# Substitutions in a nanobody against a lipocalin-like domain-containing protein

The target, a lipocalin-like domain-containing protein (possibly one domain of it): MKNAIMLLVLALFATSVHSQSLTQKDLTGTWLVTNVENSSSNLKMATAMKNAIINLYADNSFEIKEKQDDGTYSYKTTTNKNATWSYNPSTQTISTTRSKMTLKVSQSGGKTYFADADSGLKFEVTKPI

The starting nanobody, numbered sequentially along its chain: EVQLVESGGGLVQAGGSLRLSCAASGRTSNVYSIGWFRQAPGKERTFVARIFRNVDYTYYADSVKGRFTISRDNAKNTVYLQMNSLKPEDTAIYYCAAETALKGAPPYAYWGQGTQVTVSS

This is the structural model for those sequences.
């Protein structure tokens, strides 16, 4: 463990006190951002993320598509094409590479949330398929 | 791949109504939204309305709000555009387009061939 702070990683594989929490399989897929809470923390990003698509692909690639703010309702991929995601179910945290997002996953009132530590924004998300 | 086929276009008097259909087939399980676009002769293609597959969210261009309604029948893989109070400026070829969850897909990756709507005075 202490040889590189491996306890967090080993908690994913050794013993799960969160056996009924969301799994990586549960998170894999396409998510629509339906609402953005705490938007005053970063109004520009909150506007861009409203109705954005967050793709957590099975091959661990990571993609965000943001709605263009020009009335056309077109989407544009805004993430590095080599960005990846990983998930620690013990902390319920999605980590990314080539992106500043670290997303704490939570569920409340039948809804799922991704809280971004860097921006302070909390995304209400749903699977649209 | 996804195939989209529009239908329901035609000639209608100003003030009239038409209902367009967009039937989707092929690998539709990854389609998460369908949008309607229109293009008048010599003009750029513009957004009309959008609906998500499994989320109750709809969006309309300002020019059609209150007159057009987008809806879906997921069992038939079909999206509808009910167009009421039609005006001559609504004359255009109407296209439906689909977004998919496939990695690397461009925005609105699949398009139908369009259906002509002509509104006469």
């Amino acid at each position: 463990m202490k040889n590189a702070i491996m306890l967090l990683v080993l908690a994913l594989f050794a013993t799960s006190v969160h056996s009924q929490s969301l799994t990586q399989k549960d998170l894999t897929g396409t998510w629509l951002v339906t609402n953005v809470e705490n938007s005053s923390s970063n109004l520009k990003m909150a506007t861009a993320m409203k109705n954005a698509i967050i793709n957590l692909y099975a091959d661990n690639s990571f993609e965000i598509k943001e709605k263009q703010d020009d009335g056309t309702y077109s989407y544009k991929t805004t993430t590095n094409k080599n960005a990846t995601w990983s998930y620690n179910p013990s902390t319920q945290t999605i980590s990314t590479t080539r992106s500043k997002m670290t997303l704490k996953v939570s569920q409340s009132g039948g809804k799922t949330y991704f809280a971004d530590a860097d921006s302070g924004l909390k995304f209400e998300v749903t699977k649209p398929i | 791949e996804v195939q989209l086929v529009e239908s329901g276009g035609g000639l209608v008097q100003a003030g009239g109504s038409l209902r367009l259909s967009c039937a989707a087939s092929g690998r539709t399980s990854n389609v998460y939204s369908i949008g309607w676009f229109r293009q008048a002769p010599g003009k750029e293609r513009t957004f009309v309305a959008r609906i998500f597959r499994n989320v109750d969210y709809t969006y309309y261009a300002d020019s059609v709000k209150g007159r057009f309604t987008i809806s879906r029948d997921n069992a038939k893989n079909t999206v509808y555009l009910q167009m009421n109070s039609l005006k001559p400026e609504d004359t255009a070829i109407y296209y439906c387009a689909a977004e998919t969850a496939l990695k690397g897909a461009p925005p609105y990756a699949y398009w139908g061939q369009g259906t002509q709507v002509t509104v006469s005075s």

Every structure and binding outcome here is a prediction, with no experimental measurement behind it.

## L102M

L102M, in CDR3, left predicted binding about the same. Leucine and methionine both only grazed target Tyr57, so exchanging one hydrophobic side chain for another probably mattered little. The starting design remained the running best.

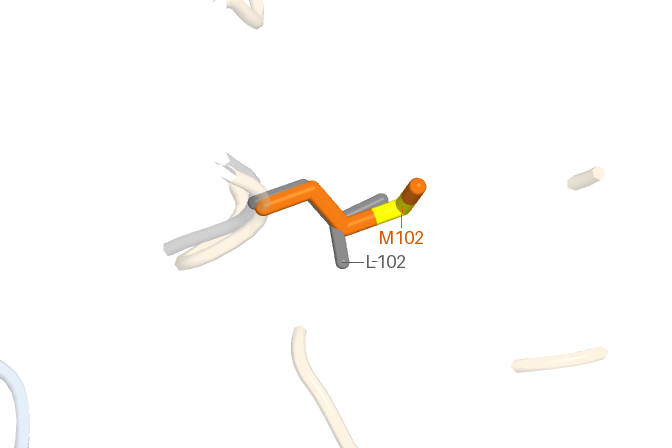
L102M, with no target residue near enough to draw; close-ups show old side chains in gray, new ones in orange and target residues in blue. Here and below, any dashes link polar atoms that lie close in one sampled model; a bond that most other predictions lack is treated as absent in the text.

## S29V, R50Y and L102D

Combining S29V in CDR1, R50Y in CDR2 and L102D in CDR3 weakened predicted binding, and the mutant was dropped. Binder Arg50 had hydrogen-bonded to and rested against target Tyr75, while Ser29 and Leu102 only brushed target Ile129 and Tyr57, respectively. Losing the arginine is a plausible cause, but the mutant could not be placed reliably on the target, and no substitution was tested alone.

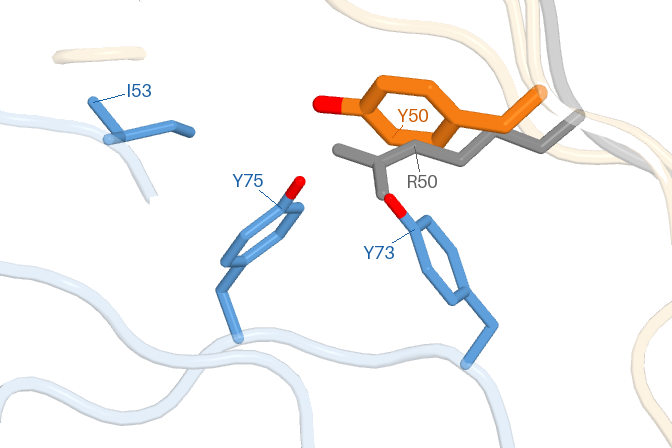
R50Y with target Ile53, Tyr73 and Tyr75.

## F52L, L102Q and K103L

The mutant carrying F52L in CDR2 with L102Q and K103L in CDR3 was predicted to bind far worse and was discarded. Binder Phe52 had leaned on target Leu32. Binder Lys103 had lain against target Tyr57, forming a salt bridge with Asp59 and a hydrogen bond to Ser61. A leucine side chain can make neither polar interaction, although without a dependable model of this complex the blame could not be divided.

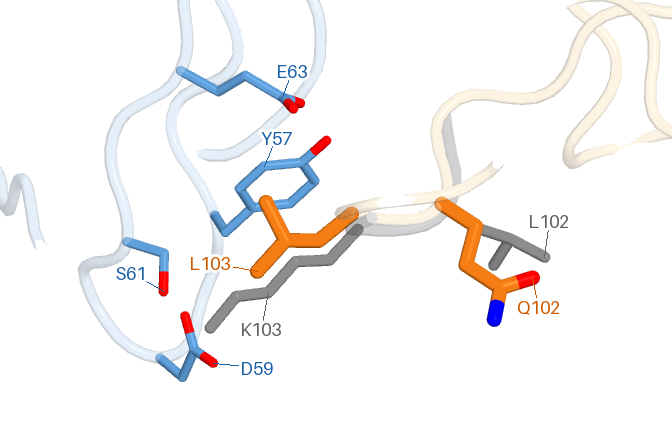
K103L and L102Q with target Tyr57, Asp59, Ser61 and Glu63.

## Y32F

With Y32F in CDR1, predicted affinity rose, making this the running best. The tyrosine had contacted target Thr30, Ile53, Pro128 and Ile129. Phenylalanine traded Thr30 for Tyr75 and kept the others, while binder Tyr108 gained contact with target Ser74. Removing the hydroxyl may have let the ring settle more comfortably into this largely hydrophobic patch.

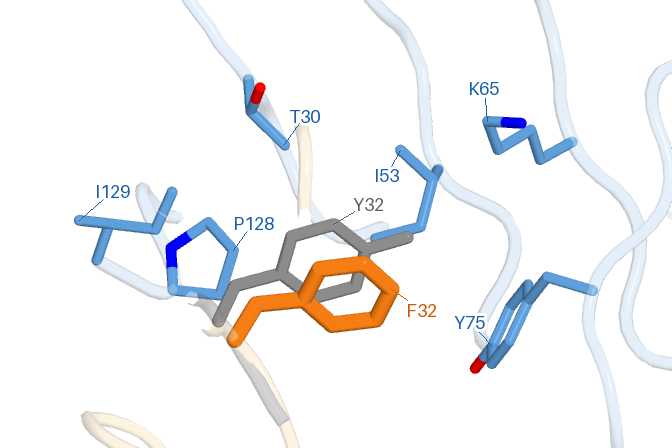
Y32F with target Thr30, Ile53, Lys65, Tyr75, Pro128 and Ile129.

## S33L

S33L, next door in CDR1, strengthened predicted binding and was carried forward. Serine had made no consistent contact, whereas leucine just reached target Tyr75. Elsewhere, binder Tyr59 lost a hydrogen bond to target Asn51. These contacts hardly explain the gain, though the larger hydrophobic side chain may have supported the surrounding loops.

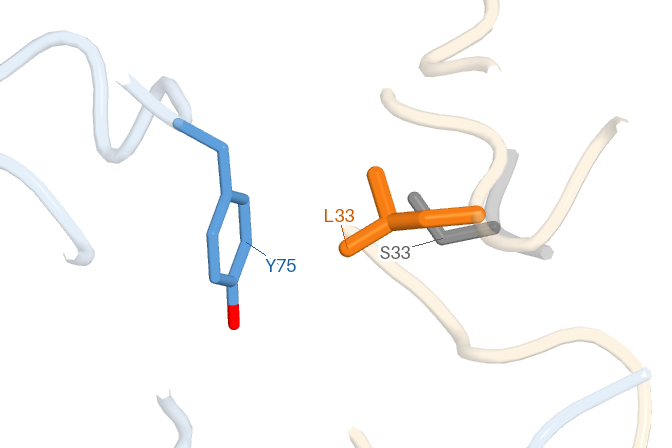
S33L with target Tyr75.

## N30S, T100S and G104D

Together, N30S in CDR1 and T100S and G104D in CDR3 were favored by the calculation and joined the running best. Binder positions 30 and 100 still only skimmed target Ile129 and Lys65, respectively. Asp104 kept glycine's backbone hydrogen bond to target Glu63, but put a negative charge near that acidic residue, normally a liability.

Nearby contacts rearranged. Binder Lys103 lost its salt bridge to target Asp59 while gaining a backbone hydrogen bond to target Tyr57 and packing against Ser61. Binder Pro107 gained contact with target Tyr75, and binder Arg50 lost contact with target Lys67 and a hydrogen bond to the Tyr73 backbone. CDR3 may have seated better overall, but no single substitution can take the credit.

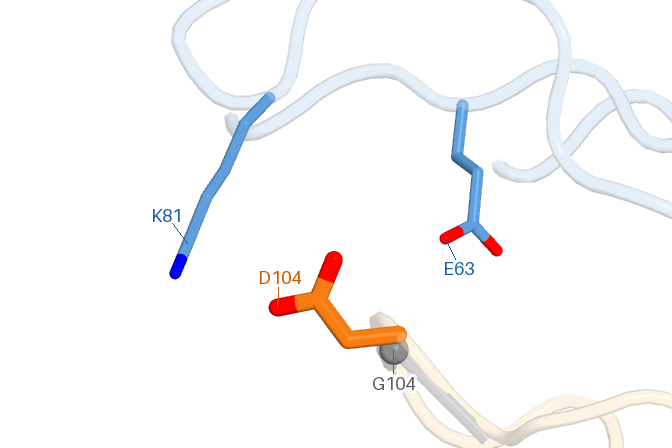
G104D with target Glu63 and Lys81.

## R53T

Predicted affinity fell with R53T in CDR2, so arginine stayed. It had made only glancing contact with target Pro128 and Ile129, whereas threonine hydrogen-bonded to the Pro128 backbone. However, binder Pro107 lost its packing against target Tyr75. A new hydrogen bond need not pay off, partly because its partners must first give up bonds to water.

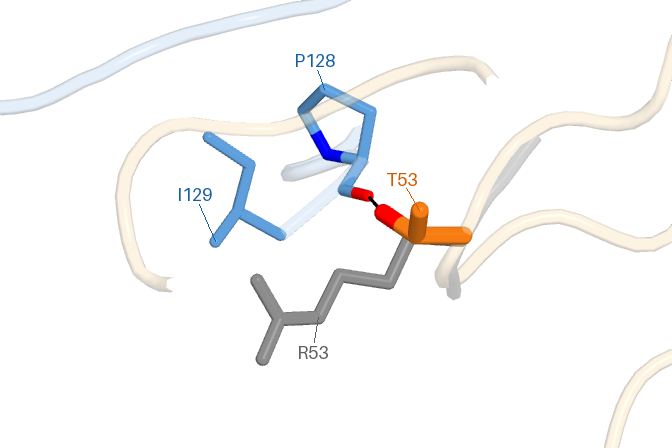
R53T with target Pro128 and Ile129.

## A101Y

A101Y, in CDR3, was strongly disfavored by the calculation and was not kept. Alanine had nestled against target Thr30 while its backbone hydrogen-bonded to target Tyr57. No trustworthy bound arrangement emerged for the mutant. With the backbone so close to the target, there was probably no room for an aromatic ring.

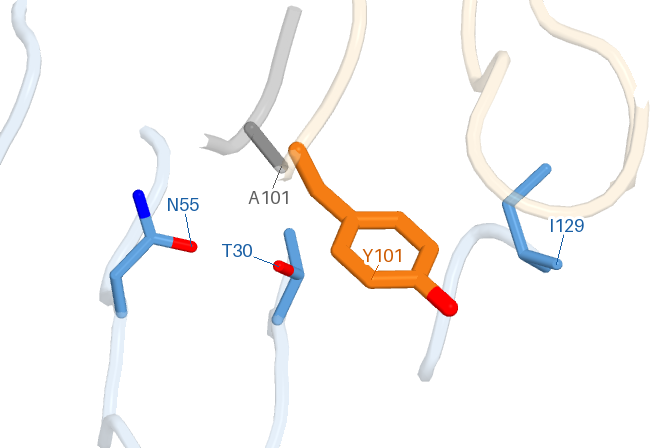
A101Y with target Thr30, Asn55 and Ile129.

## Y57N, S100E and Y108N

Y57N in CDR2, with S100E and Y108N in CDR3, made predicted binding much weaker, leaving the running best unchanged. Binder position 57 exchanged packing against target Asn51 for a hydrogen bond. Glu100, despite its complementary charge, still scarcely reached target Lys65, and Asn108 only brushed target Thr72 and Ser74, where tyrosine had rested on Ser74.

Binder Lys103 gained a hydrogen bond to target Ser61, but target Tyr75 lost both its backbone hydrogen bond with binder Glu99 and its contact with binder Pro107. Loosening around Ser74 and Tyr75 may explain the decline.

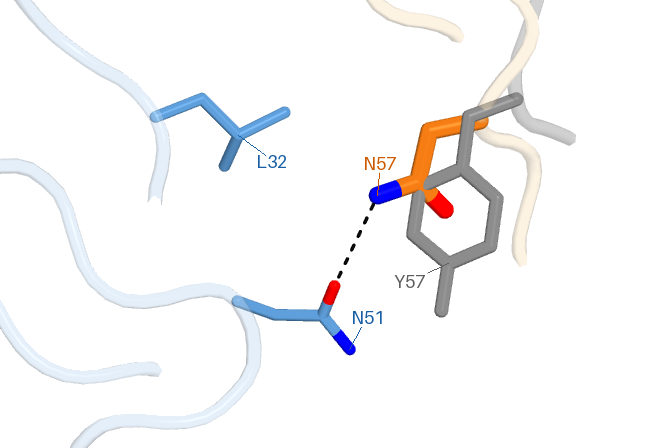
Binder Y57N with target Leu32 and Asn51.

## F52W

The CDR2 mutant F52W was predicted to bind far worse and was set aside. Tryptophan kept phenylalanine's contact with target Leu32 and also reached Tyr75. Binder Arg50 gained a hydrogen bond to the target Tyr73 backbone, while framework Phe47 came away from target Thr72. The bigger ring may have strained the fit, though the contacts alone do not account for so large a drop.

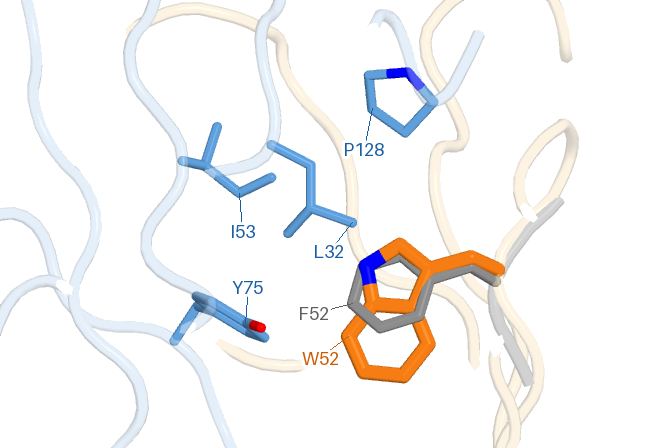
F52W with target Leu32, Ile53, Tyr75 and Pro128.

## E99L

After E99L in CDR3, predicted affinity fell sharply, and glutamate was retained. It had both lain against target Tyr75 and hydrogen-bonded to that residue's backbone. The mutant's position on the target was uncertain, but a leucine side chain cannot accept a hydrogen bond, suggesting that hydrophobic bulk was no replacement for this polar anchor.

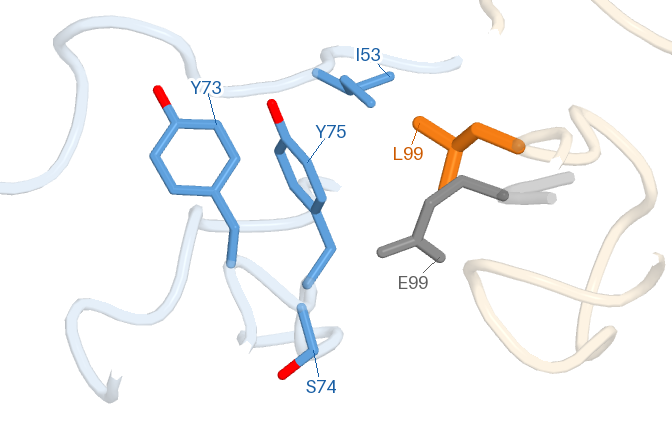
E99L with target Ile53, Tyr73, Ser74 and Tyr75.

## A101N

A101N, in CDR3, gave much weaker predicted binding and was dropped. Asparagine preserved alanine's contacts, added a hydrogen bond to target Thr30 and reached target Ile129. Yet binder Phe32 lost contact with target Pro128, as did binder Pro107 with target Tyr75. Taken with A101Y, this suggests that extra bulk here disturbed the wider interface.

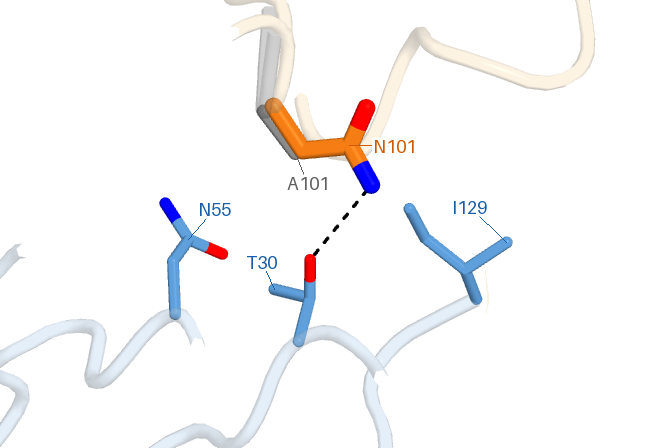
A101N with target Thr30, Asn55 and Ile129.

## L33V, Y57T and Y108K

L33V, Y57T and Y108K, spanning all three CDRs, were heavily disfavored by the calculation, and none was kept. Val33 grazed target Tyr75 as leucine had, but Thr57 and Lys108 lost the tyrosines' contacts with target Asn51 and Ser74, respectively.

The nanobody also shifted. Its Arg50 and Arg53 settled against target Lys67 and Ile129, respectively, and its Asn54 gained a hydrogen bond to the target Pro128 backbone. Meanwhile, binder Phe32 left target Ile129, and binder Phe47 left target Thr72 and Tyr73. The new contacts apparently could not replace the lost aromatic packing.

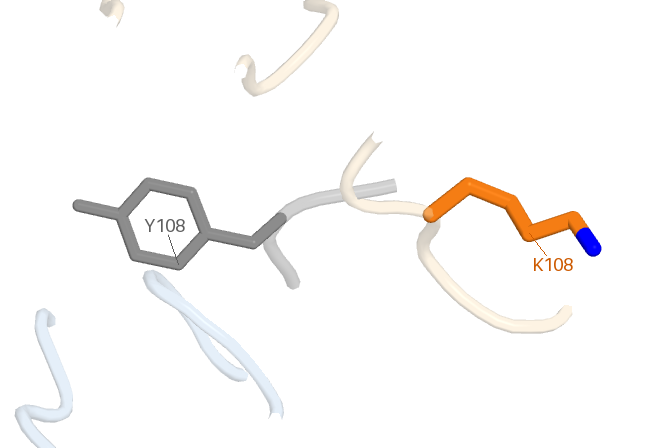
Y108K, with the old binder overlaid on the new pose and no target residue near enough to draw.

## V31I, Y57D and L102R

With V31I in CDR1, Y57D in CDR2 and L102R in CDR3, predicted binding was stronger, and this mutant became the running best. Like their predecessors, Ile31 lightly touched target Ile129 and Arg102 skimmed target Tyr57, Glu63 and Lys65. Binder Asp57 had less contact with target Asn51 than tyrosine had, and binder Pro107 lost its packing against target Tyr75.

The contacts do not explain this gain, although Arg102 might have offset the negative charge of target Glu63 and binder Asp104. The result does suggest that binder Tyr57 and the Pro107 contact were dispensable.

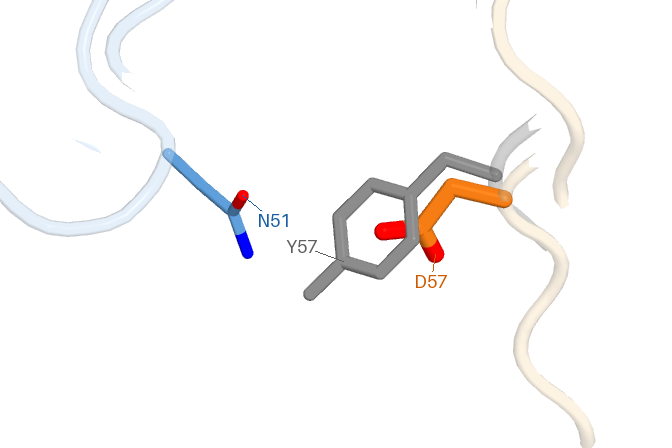
Binder Y57D with target Asn51.

## N54G, D57S and A105Q

N54G and D57S in CDR2, plus A105Q in CDR3, lowered predicted affinity, so the running best stood. Gly54 kept the backbone hydrogen bond with target Pro128, but lost asparagine's packing against Pro128 and Ile129 and its hydrogen bond to the Ile129 backbone. Ser57 made no lasting contact, and Gln105 preserved the backbone hydrogen bond to target Lys65. Removing the Asn54 side chain is a likely contributor, though it was not tested alone.

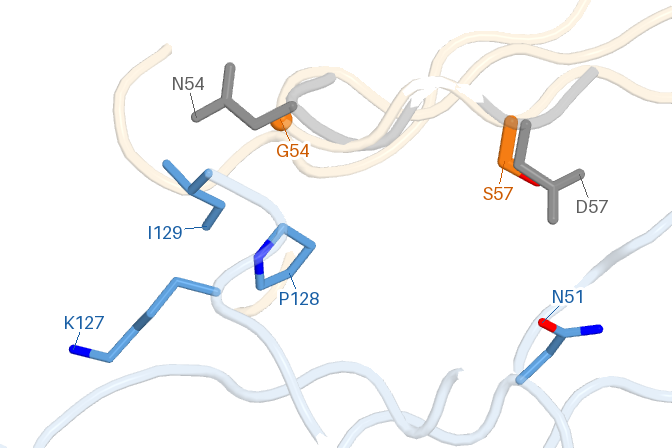
N54G and D57S with target Asn51, Lys127, Pro128 and Ile129.

## The final design

The overall best carried N30S, V31I, Y32F, S33L, Y57D, T100S, L102R and G104D. It was predicted to bind far better than the start, with a confidently modelled interface.

Its sequence: EVQLVESGGGLVQAGGSLRLSCAASGRTSSIFLIGWFRQAPGKERTFVARIFRNVDDTYYADSVKGRFTISRDNAKNTVYLQMNSLKPEDTAIYYCAAESARKDAPPYAYWGQGTQVTVSS

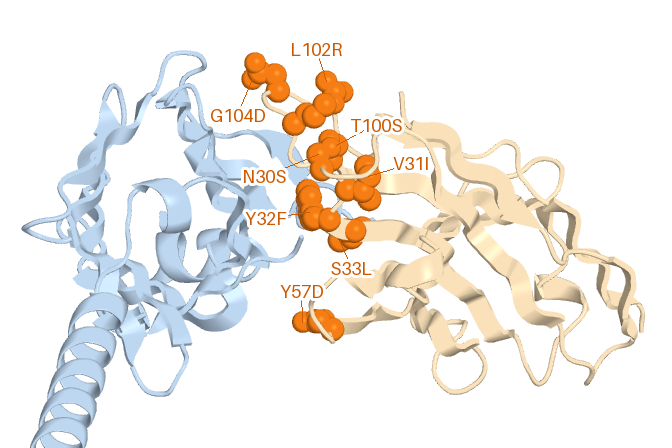
The final complex, with the target pale blue, the binder pale orange and side chains that differ from the start as orange spheres.

## What this target wants from a binder

The predictions favor well-fitted hydrophobic packing: phenylalanine at binder position 32 against target Ile53, Tyr75, Pro128 and Ile129, leucine beside it at 33, and phenylalanine at 52 against target Leu32. In the final model, binder Phe37, Phe47, Arg50, Tyr59 and Tyr108 covered the target's Thr72–Ser74 loop, though their individual contributions were not isolated.

They also favor hydrogen bonds involving backbone atoms. Binder Glu99 bonded to target Tyr75, and binder Asn54 to target Pro128 and Ile129. The CDR3 backbone engaged target Asn55, Tyr57, Glu63 and Lys65, with a small alanine preferred at 101. Binder positions 57 and 102 allowed more variety.

The calculations argue against enlarging binder residues 52 or 101, putting leucine at 99 or threonine at 53 and, less certainly, replacing Arg50, Asn54, Lys103 or Tyr108. They favor preserving the fit of the whole interface over adding a local contact.